User: The target is a DUF4440 domain-containing protein from Pseudomonadota. Its site is mostly beta strands, with nonpolar side chains lying among charged and polar ones. How does a helical minibinder cover the greasy parts while giving the polar groups suitable partners?

The target sequence is: MTLQALQAAVADLNLRWDAAFNRGDAAALAALYDEQGAVLPAGGNAALGSAQIEALFAGAIDQGLHNHRIEQHAVIGDSEVATQRGRWSAQANGEGGLQTFSGHLTMVYRRQPDRSWRLITHIWN

The 67-residue starting binder is: SDEEDAIVDKIIDSGMDGVDPDPRKAMKMLVKAKFKEGAEELFEQFVKYFAPDDPEELIEILKKLMD

The predicted pose of the binder on its target:
Amino acid sequence: MTLQALQAAVADLNLRWDAAFNRGDAAALAALYDEQGAVLPAGGNAALGSAQIEALFAGAIDQGLHNHRIEQHAVIGDSEVATQRGRWSAQANGEGGLQTFSGHLTMVYRRQPDRSWRLITHIWN
Amino acid sequence: SDEEDAIVDKIIDSGMDGVDPDPRKAMKMLVKAKFKEGAEELFEQFVKYFAPDDPEELIEILKKLMD
């Protein structure tokens, strides 16, 4: 697999991630992760496995986070394991109006037998 | 360098002798690529999750290798 093909595959996953979050579909978000995937949020407890990951993002959506965007900066990997470094941003209405939140993220992907990718580790600050 | 890469592999394989080799491989890639700017906290979270027994020593060694 070329670096360009890997970068394109990760970019497609970023678009699908953002689309699922922004339509409020926590089940679709959780489906992007491996069943044993791990999410390590900023300042919170790890969410381990599909049910906890779904609940984590459902909670964020219910609190009014929206307009999530992933900015891909770097991708490294081969045909079996990939990781990206990037930034994220999202918005929410708070006391005093619209607030923007942002930070850095790292995601790790495992290639599946059907040649798709699933998230196995997702960390942000 | 090839020598530094071999040291990174050895340290990570020893310190993260854990359940899943795939996140370990990703950690090797991140350290070898010197991904430290804006990512030090993420790197520490990663190590603490996958090497819980004595993560502080591993974190310190890997940070020096990323310099």

Advisor: Comparing variants is a way to find out. Every structure and every shift in binding here comes from computation, not measurement. Each round makes one change to the binder in the parent, meaning the best design so far.

User: Round 1 is E41->I, in helix 3, where the glutamate only grazes target N125. What happens?

Advisor: The variant scores below the parent and is dropped. It has no reliable placement on the target, so contacts cannot explain the result. Possibly this peripheral position suits a polar side chain.

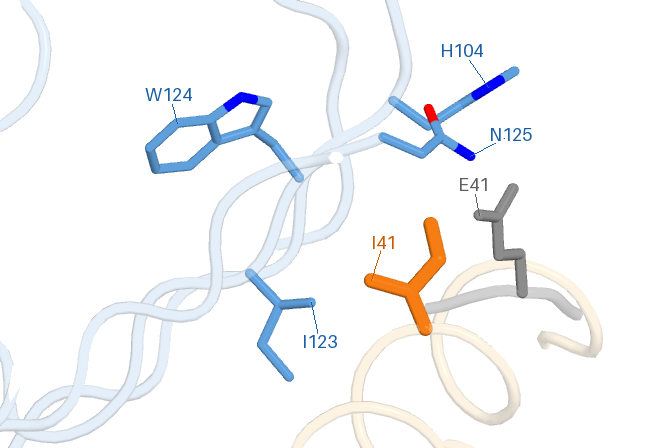
E41->I is overlaid on the parent's pose, with the old side chain gray, the new one orange, and target H104, I123, W124 and N125 blue. Dashes in these pictures mark polar contacts in a single prediction; the text counts only contacts that most of the models share.

User: Round 2 is G38->L. The backbone of this loop glycine hydrogen-bonds to target H104.

Advisor: The change is predicted to destabilize the complex, and the bound arrangement is uncertain. Glycine takes little room and allows unusual backbone angles, so leucine may crowd or strain the loop.

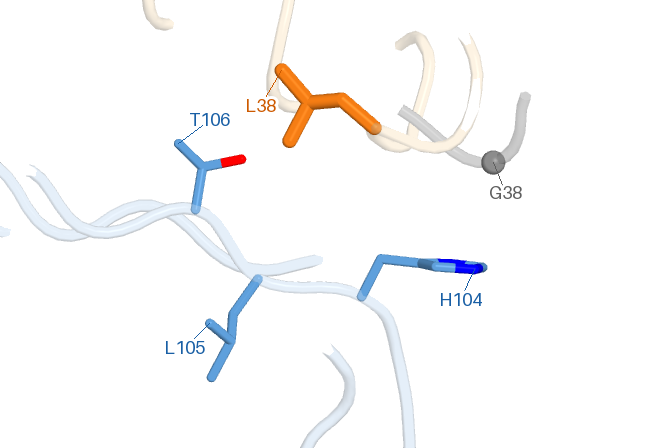
G38->L is laid onto the parent's pose beside target H104, L105 and T106.

User: What about F46->M in round 3? The helix 3 phenylalanine rests against target I123.

Advisor: It scores level with the parent, so F46 stays. Methionine also reaches target I123, suggesting that a flexible nonpolar chain can stand in for the ring.

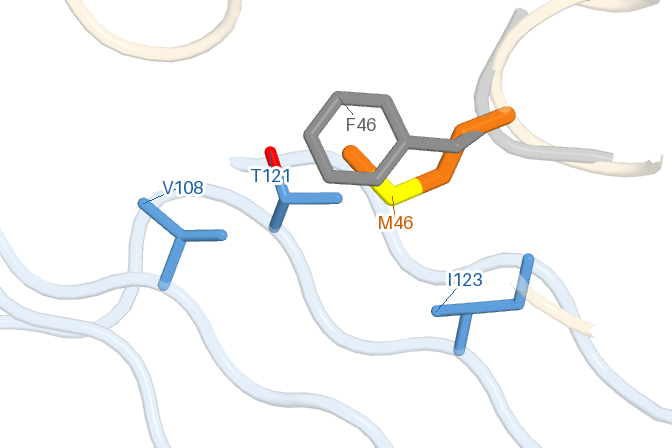
F46->M appears with target V108, T121 and I123.

User: Round 4 is L42->N. This helix 3 leucine nestles among target H104, L105, I123, W124 and N125.

Advisor: The variant scores far below the parent, with no dependable pose to inspect. Burying an amide means stripping away its water, a cost this particular binder may be unable to repay.

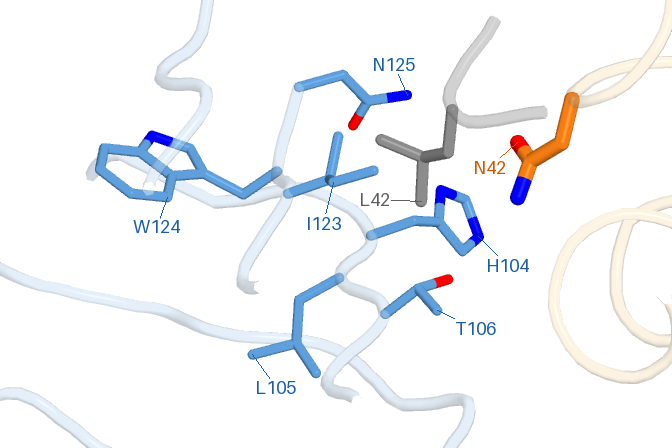
L42->N is superimposed on the parent's pose among target H104, L105, T106, I123, W124 and N125.

User: Round 5 is P23->I, in helix 2, where the proline contacts target I120.

Advisor: This is predicted to stabilize the complex greatly, and the variant becomes the parent. I23 still meets target I120, while binder Q45 gains contact with target L40 and binder Y49 with target A46. Isoleucine offers more nonpolar surface and frees the backbone from proline's ring, which may help both helices settle against the target.

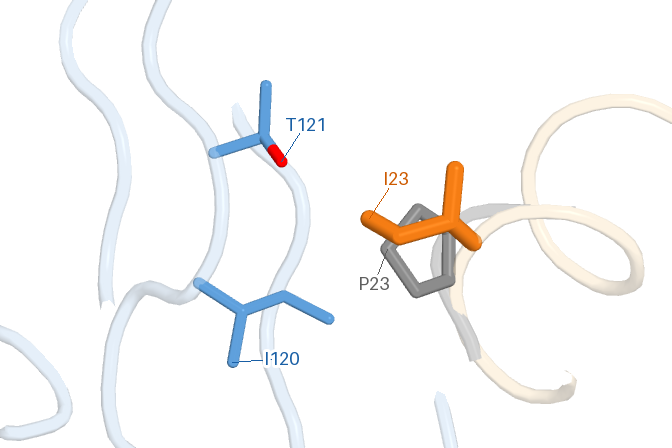
P23->I is shown beside target I120 and T121.

User: Round 6 makes E37->Q, at a loop position that lightly brushes target R85 and H104.

Advisor: The prediction is essentially unchanged, and E37 remains. Glutamine keeps only a faint contact with target R85, so the charge seems to contribute little in this parent.

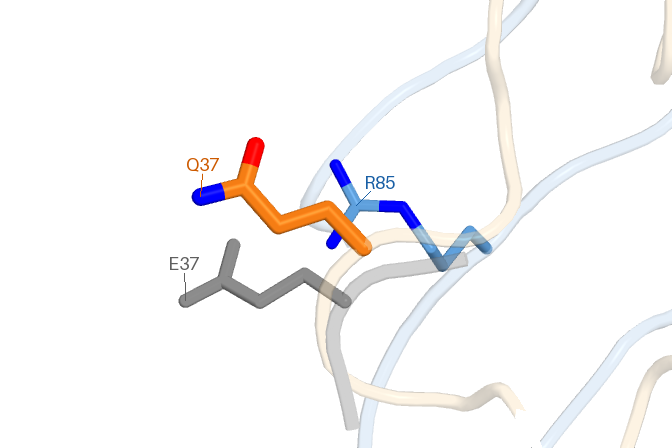
E37->Q is drawn with target R85.

User: In round 7, F35->E replaces a loop ring lying against target A74, I76 and R85. How does it fare?

Advisor: It scores about even with the parent and is not kept. E35 forms a salt bridge and a backbone hydrogen bond with target R85, and binder E37 adds another backbone bond to that arginine. Among the losses, binder A33 leaves target I76 and binder G38 gives up its bond to target H104. The gains plausibly offset the losses.

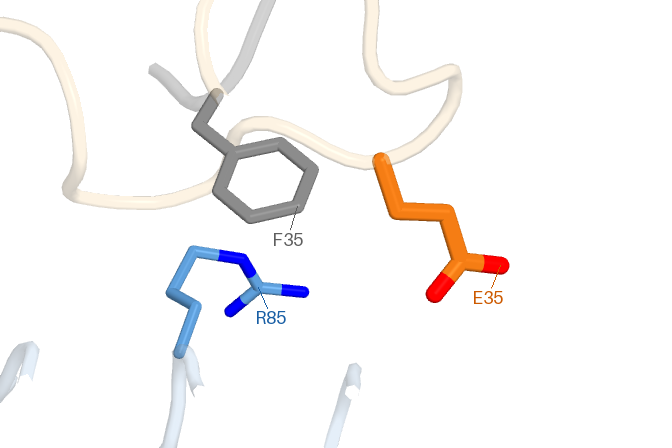
F35->E is shown near target R85, with the parent laid onto the new pose.

User: Round 8 is Q45->S. The helix 3 glutamine leans on target L40 and I123.

Advisor: Predicted stability holds steady, and the parent stands. Serine hardly reaches either residue, which suggests that the glutamine's packing adds little.

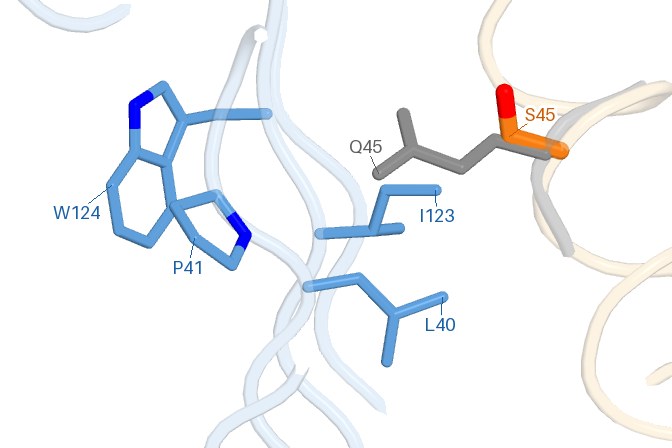
Q45->S appears alongside target L40, P41, I123 and W124.

User: Round 9 is F50->G, where the helix 3 ring sits against target T121.

Advisor: The variant scores below the parent. Glycine has no lasting target contact, and the binder shifts. Its E41 now pairs with target R85 and hydrogen-bonds to target T106, but its A33 and F35 leave target I76, and its G38 loses the bond to target H104. Removing the ring probably costs an anchor, and glycine may also loosen the helix.

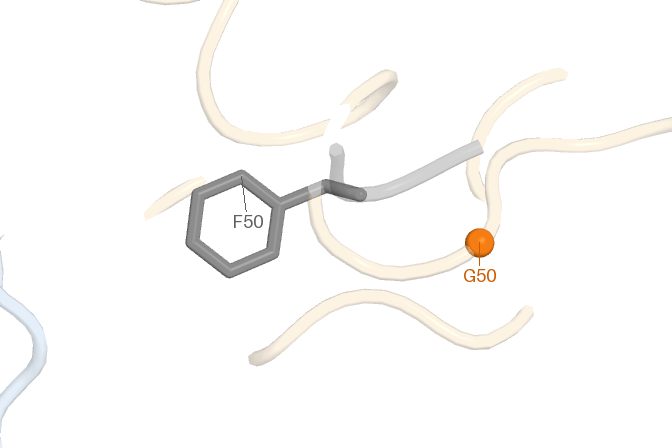
F50->G is shown with the parent laid onto the new pose and no target residue near enough to draw.

User: Round 10 tries G38->S, at the loop glycine whose backbone bonds to target H104.

Advisor: It roughly ties with the parent, which keeps glycine. Serine only skims target H104, while binder E41 gains a hydrogen bond to target N125. The loop apparently accommodates a small side chain more easily than leucine.

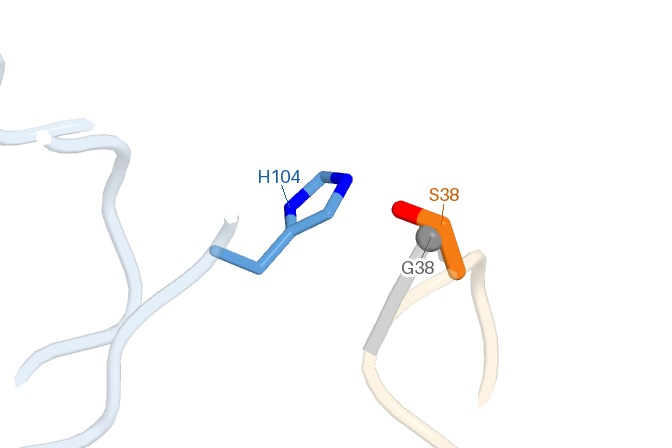
G38->S is pictured next to target H104.

User: Round 11 applies F46->M to the parent carrying I23. Here the ring contacts target V108 as well as I123.

Advisor: The change is predicted to stabilize the complex and is carried forward. M46 lies against target I123, binder A39 meets target R85, and binder E41 hydrogen-bonds to target N125. Binder Q45 and Y49 lose target L40 and A38, respectively. The same change is neutral in round 3, so methionine's flexibility may pay off only once binder I23 has adjusted the fit.

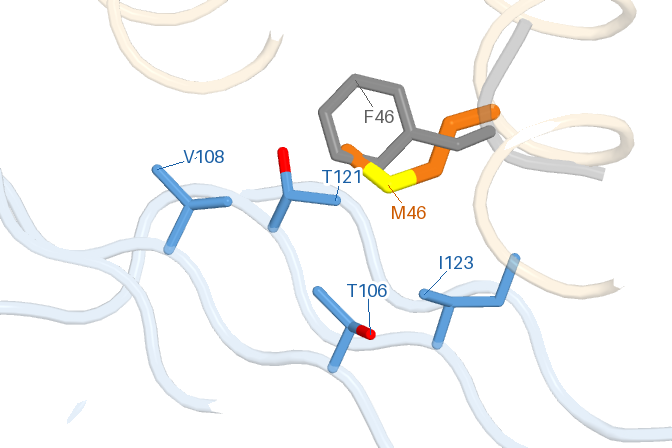
F46->M is displayed with target T106, V108, T121 and I123.

User: Round 12 puts F35->E into this new parent, where the ring still covers target A74, I76 and R85.

Advisor: This time it scores below the parent. E35 touches target I76 and forms a salt bridge with target R85, but the backbone hydrogen bonds of round 7 do not appear. The charge pair alone probably cannot make up for the ring.

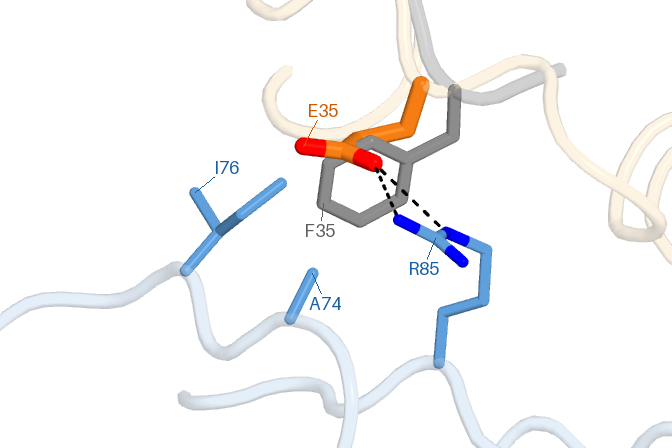
F35->E is seen with target A74, I76 and R85.

User: Round 13 revisits L42->N, with the leucine still among target H104, L105, I123, W124 and N125.

Advisor: The variant scores on a par with the parent, and leucine stays. N42 hydrogen-bonds to target T106, N125 and the H104 backbone while touching I123 and W124, and binder Y49 picks up target L48. Those bonds may repay the cost of burying the amide. Binder I23 and M46 have both arrived since round 4, so neither alone can be credited with this tolerance.

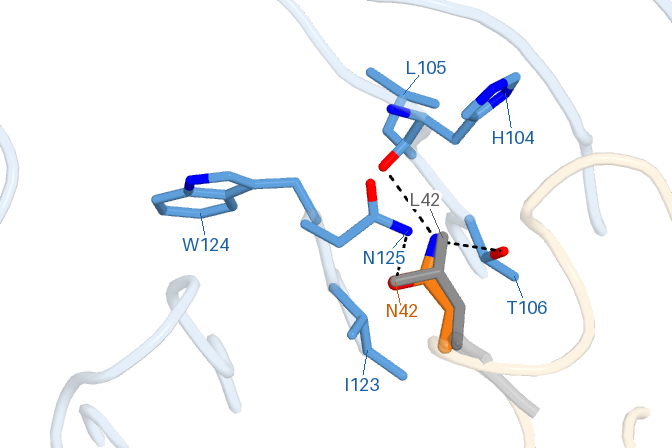
L42->N is drawn amid target H104, L105, T106, I123, W124 and N125.

User: And L42->E in round 14, replacing the same leucine with the same neighbors?

Advisor: That is predicted to destabilize the complex. E42 makes a salt bridge with target R85, hydrogen-bonds to the target L105 backbone, and contacts target H104, L105 and I123. A carboxylate is harder to pull out of water than an amide, and these partners may not compensate.

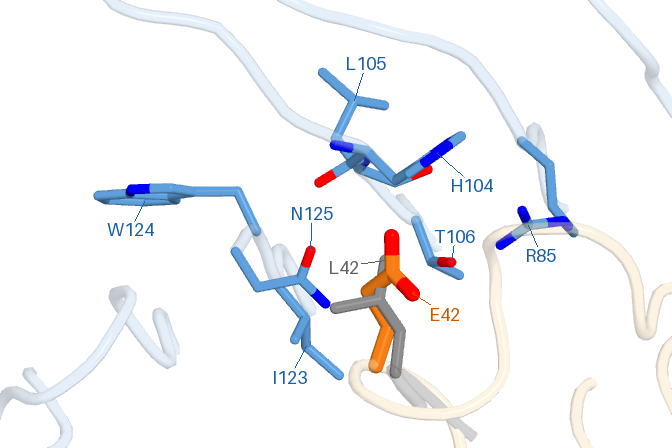
L42->E is shown among target R85, H104, L105, T106, I123, W124 and N125.

User: Round 15 is L42->I, placing leucine's isomer in that same patch.

Advisor: It scores below the parent. Isoleucine keeps the other neighbors but misses target W124, while binder A39 loses target R85 and binder E41 loses its bond to target N125. Branching next to the backbone probably fits less well, so being nonpolar is not enough.

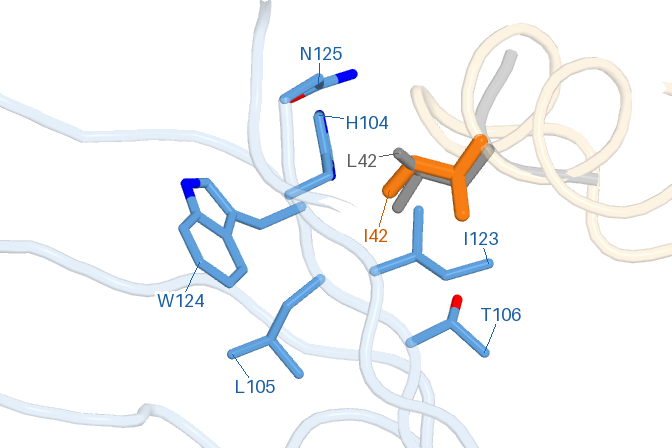
L42->I appears amid target H104, L105, T106, I123, W124 and N125.

User: Round 16 is E41->L. In this parent, the glutamate hydrogen-bonds to target N125.

Advisor: The predicted effect is destabilizing. L41 settles against target H104, L105, T106, I123 and N125, but the binder moves, taking its L42 off target H104 and L105 and its A39 off target R85. The new leucine seems to compete with its neighbor for one surface. Both nonpolar replacements at position 41 trail glutamate.

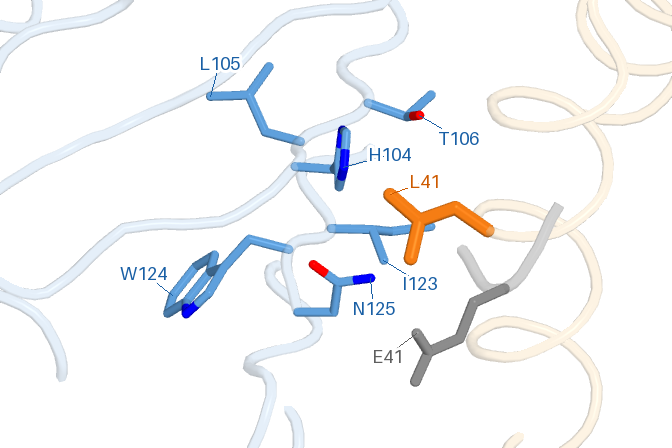
E41->L is pictured with target H104, L105, T106, I123, W124 and N125.

User: Round 17 is K25->E. This helix 2 lysine forms salt bridges with target D78 and E80 and lies along target V81.

Advisor: The change is predicted to destabilize the complex severely. No trustworthy pose emerges, but repulsion is the likely cause, since a negative side chain would face the acidic groups that lysine attracts.

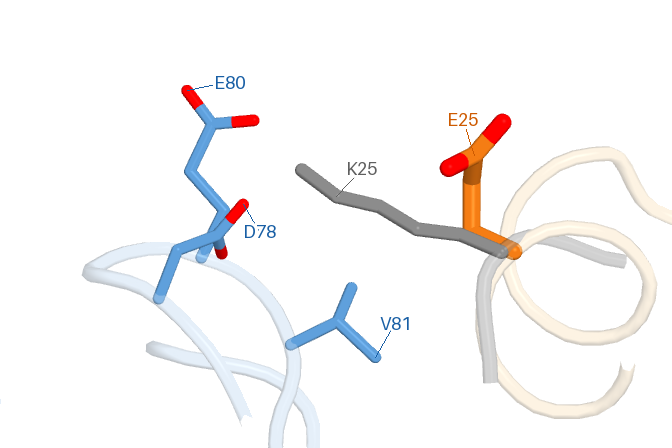
K25->E is overlaid on the parent's pose near target D78, E80 and V81.

User: Round 18 is G38->W. The loop glycine now makes only glancing contact with target H104 and N125.

Advisor: The variant scores below the parent. Tryptophan presses against target R85 and H104, while binder A39 loses its contact with that arginine. Taken with leucine and serine, this suggests that bulk disturbs the loop even when it finds something to touch.

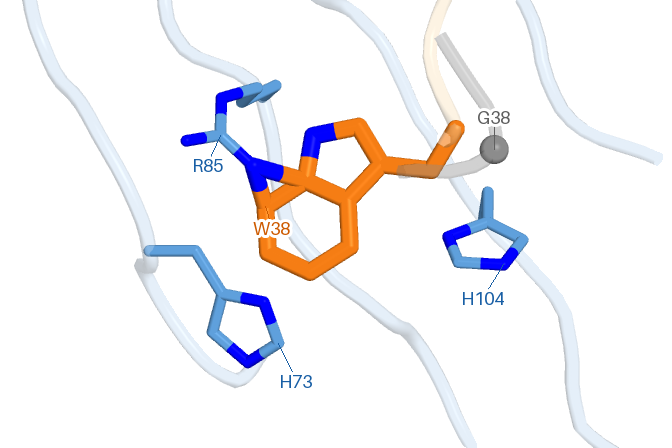
G38->W is displayed beside target H73, R85 and H104.

User: Round 19 is L30->I, in helix 2, where the leucine rests on target T83.

Advisor: It scores above the parent and replaces it. I30 keeps the contact with target T83, and binder F35 spreads onto target V75, T83 and Q84, although binder M29 loses target I76. The benefit may be indirect, with the reshaped side chain letting the ring seat more fully.

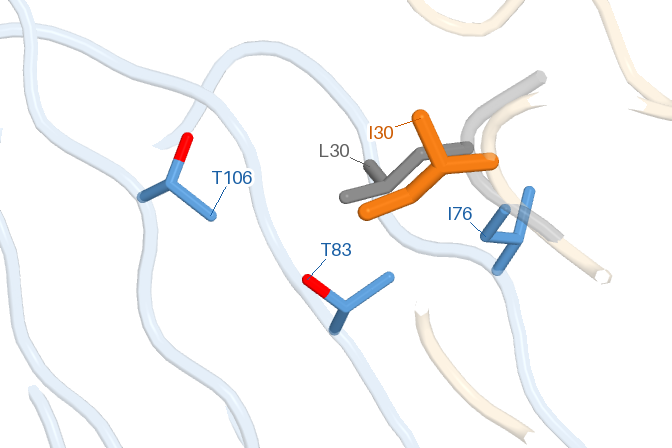
L30->I is shown with target I76, T83 and T106.

User: Which design comes out best overall?

Advisor: The one combining P23->I, F46->M and L30->I scores far above the start, and its interface is predicted with confidence.

Its sequence is: SDEEDAIVDKIIDSGMDGVDPDIRKAMKMIVKAKFKEGAEELFEQMVKYFAPDDPEELIEILKKLMD

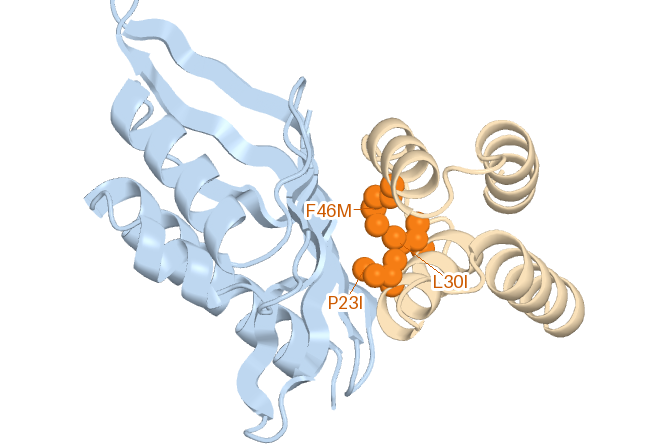
The whole final complex shows the target in pale blue, the binder in pale orange, and the side chains from P23->I, L30->I and F46->M as orange spheres.

User: So what does this target want from a binder?

Advisor: The predictions favor nonpolar side chains shaped to fit the strands. In binder helix 2, that means isoleucine at 23 against target I120 and at 30 against target T83. The binder's loop does best with F35 spread over target A74 to I76 and T83 to R85. In binder helix 3, the preferences are L42 among target H104, L105 and I123 to N125, a flexible M46 on target I123, and F50 on target T121.

Around that packing, they favor complementary polar groups, especially a positive binder K25 facing target D78 and E80, along with binder E41 near target N125. Binder D20 and D22 pair with target R110 in the models, though no round tests them. Binder positions 37 and 45 tolerate the polar replacements tried.

The predictions argue against a negative charge at binder position 25 or 42, bulk at 38, isoleucine or leucine at 41, isoleucine at 42, and glycine at 50. Glutamate at 35 and asparagine at 42 are neutral at best, depending on the parent. Extra contacts do not guarantee a more stable predicted complex, so each side chain has to suit both its patch of target and the binder around it.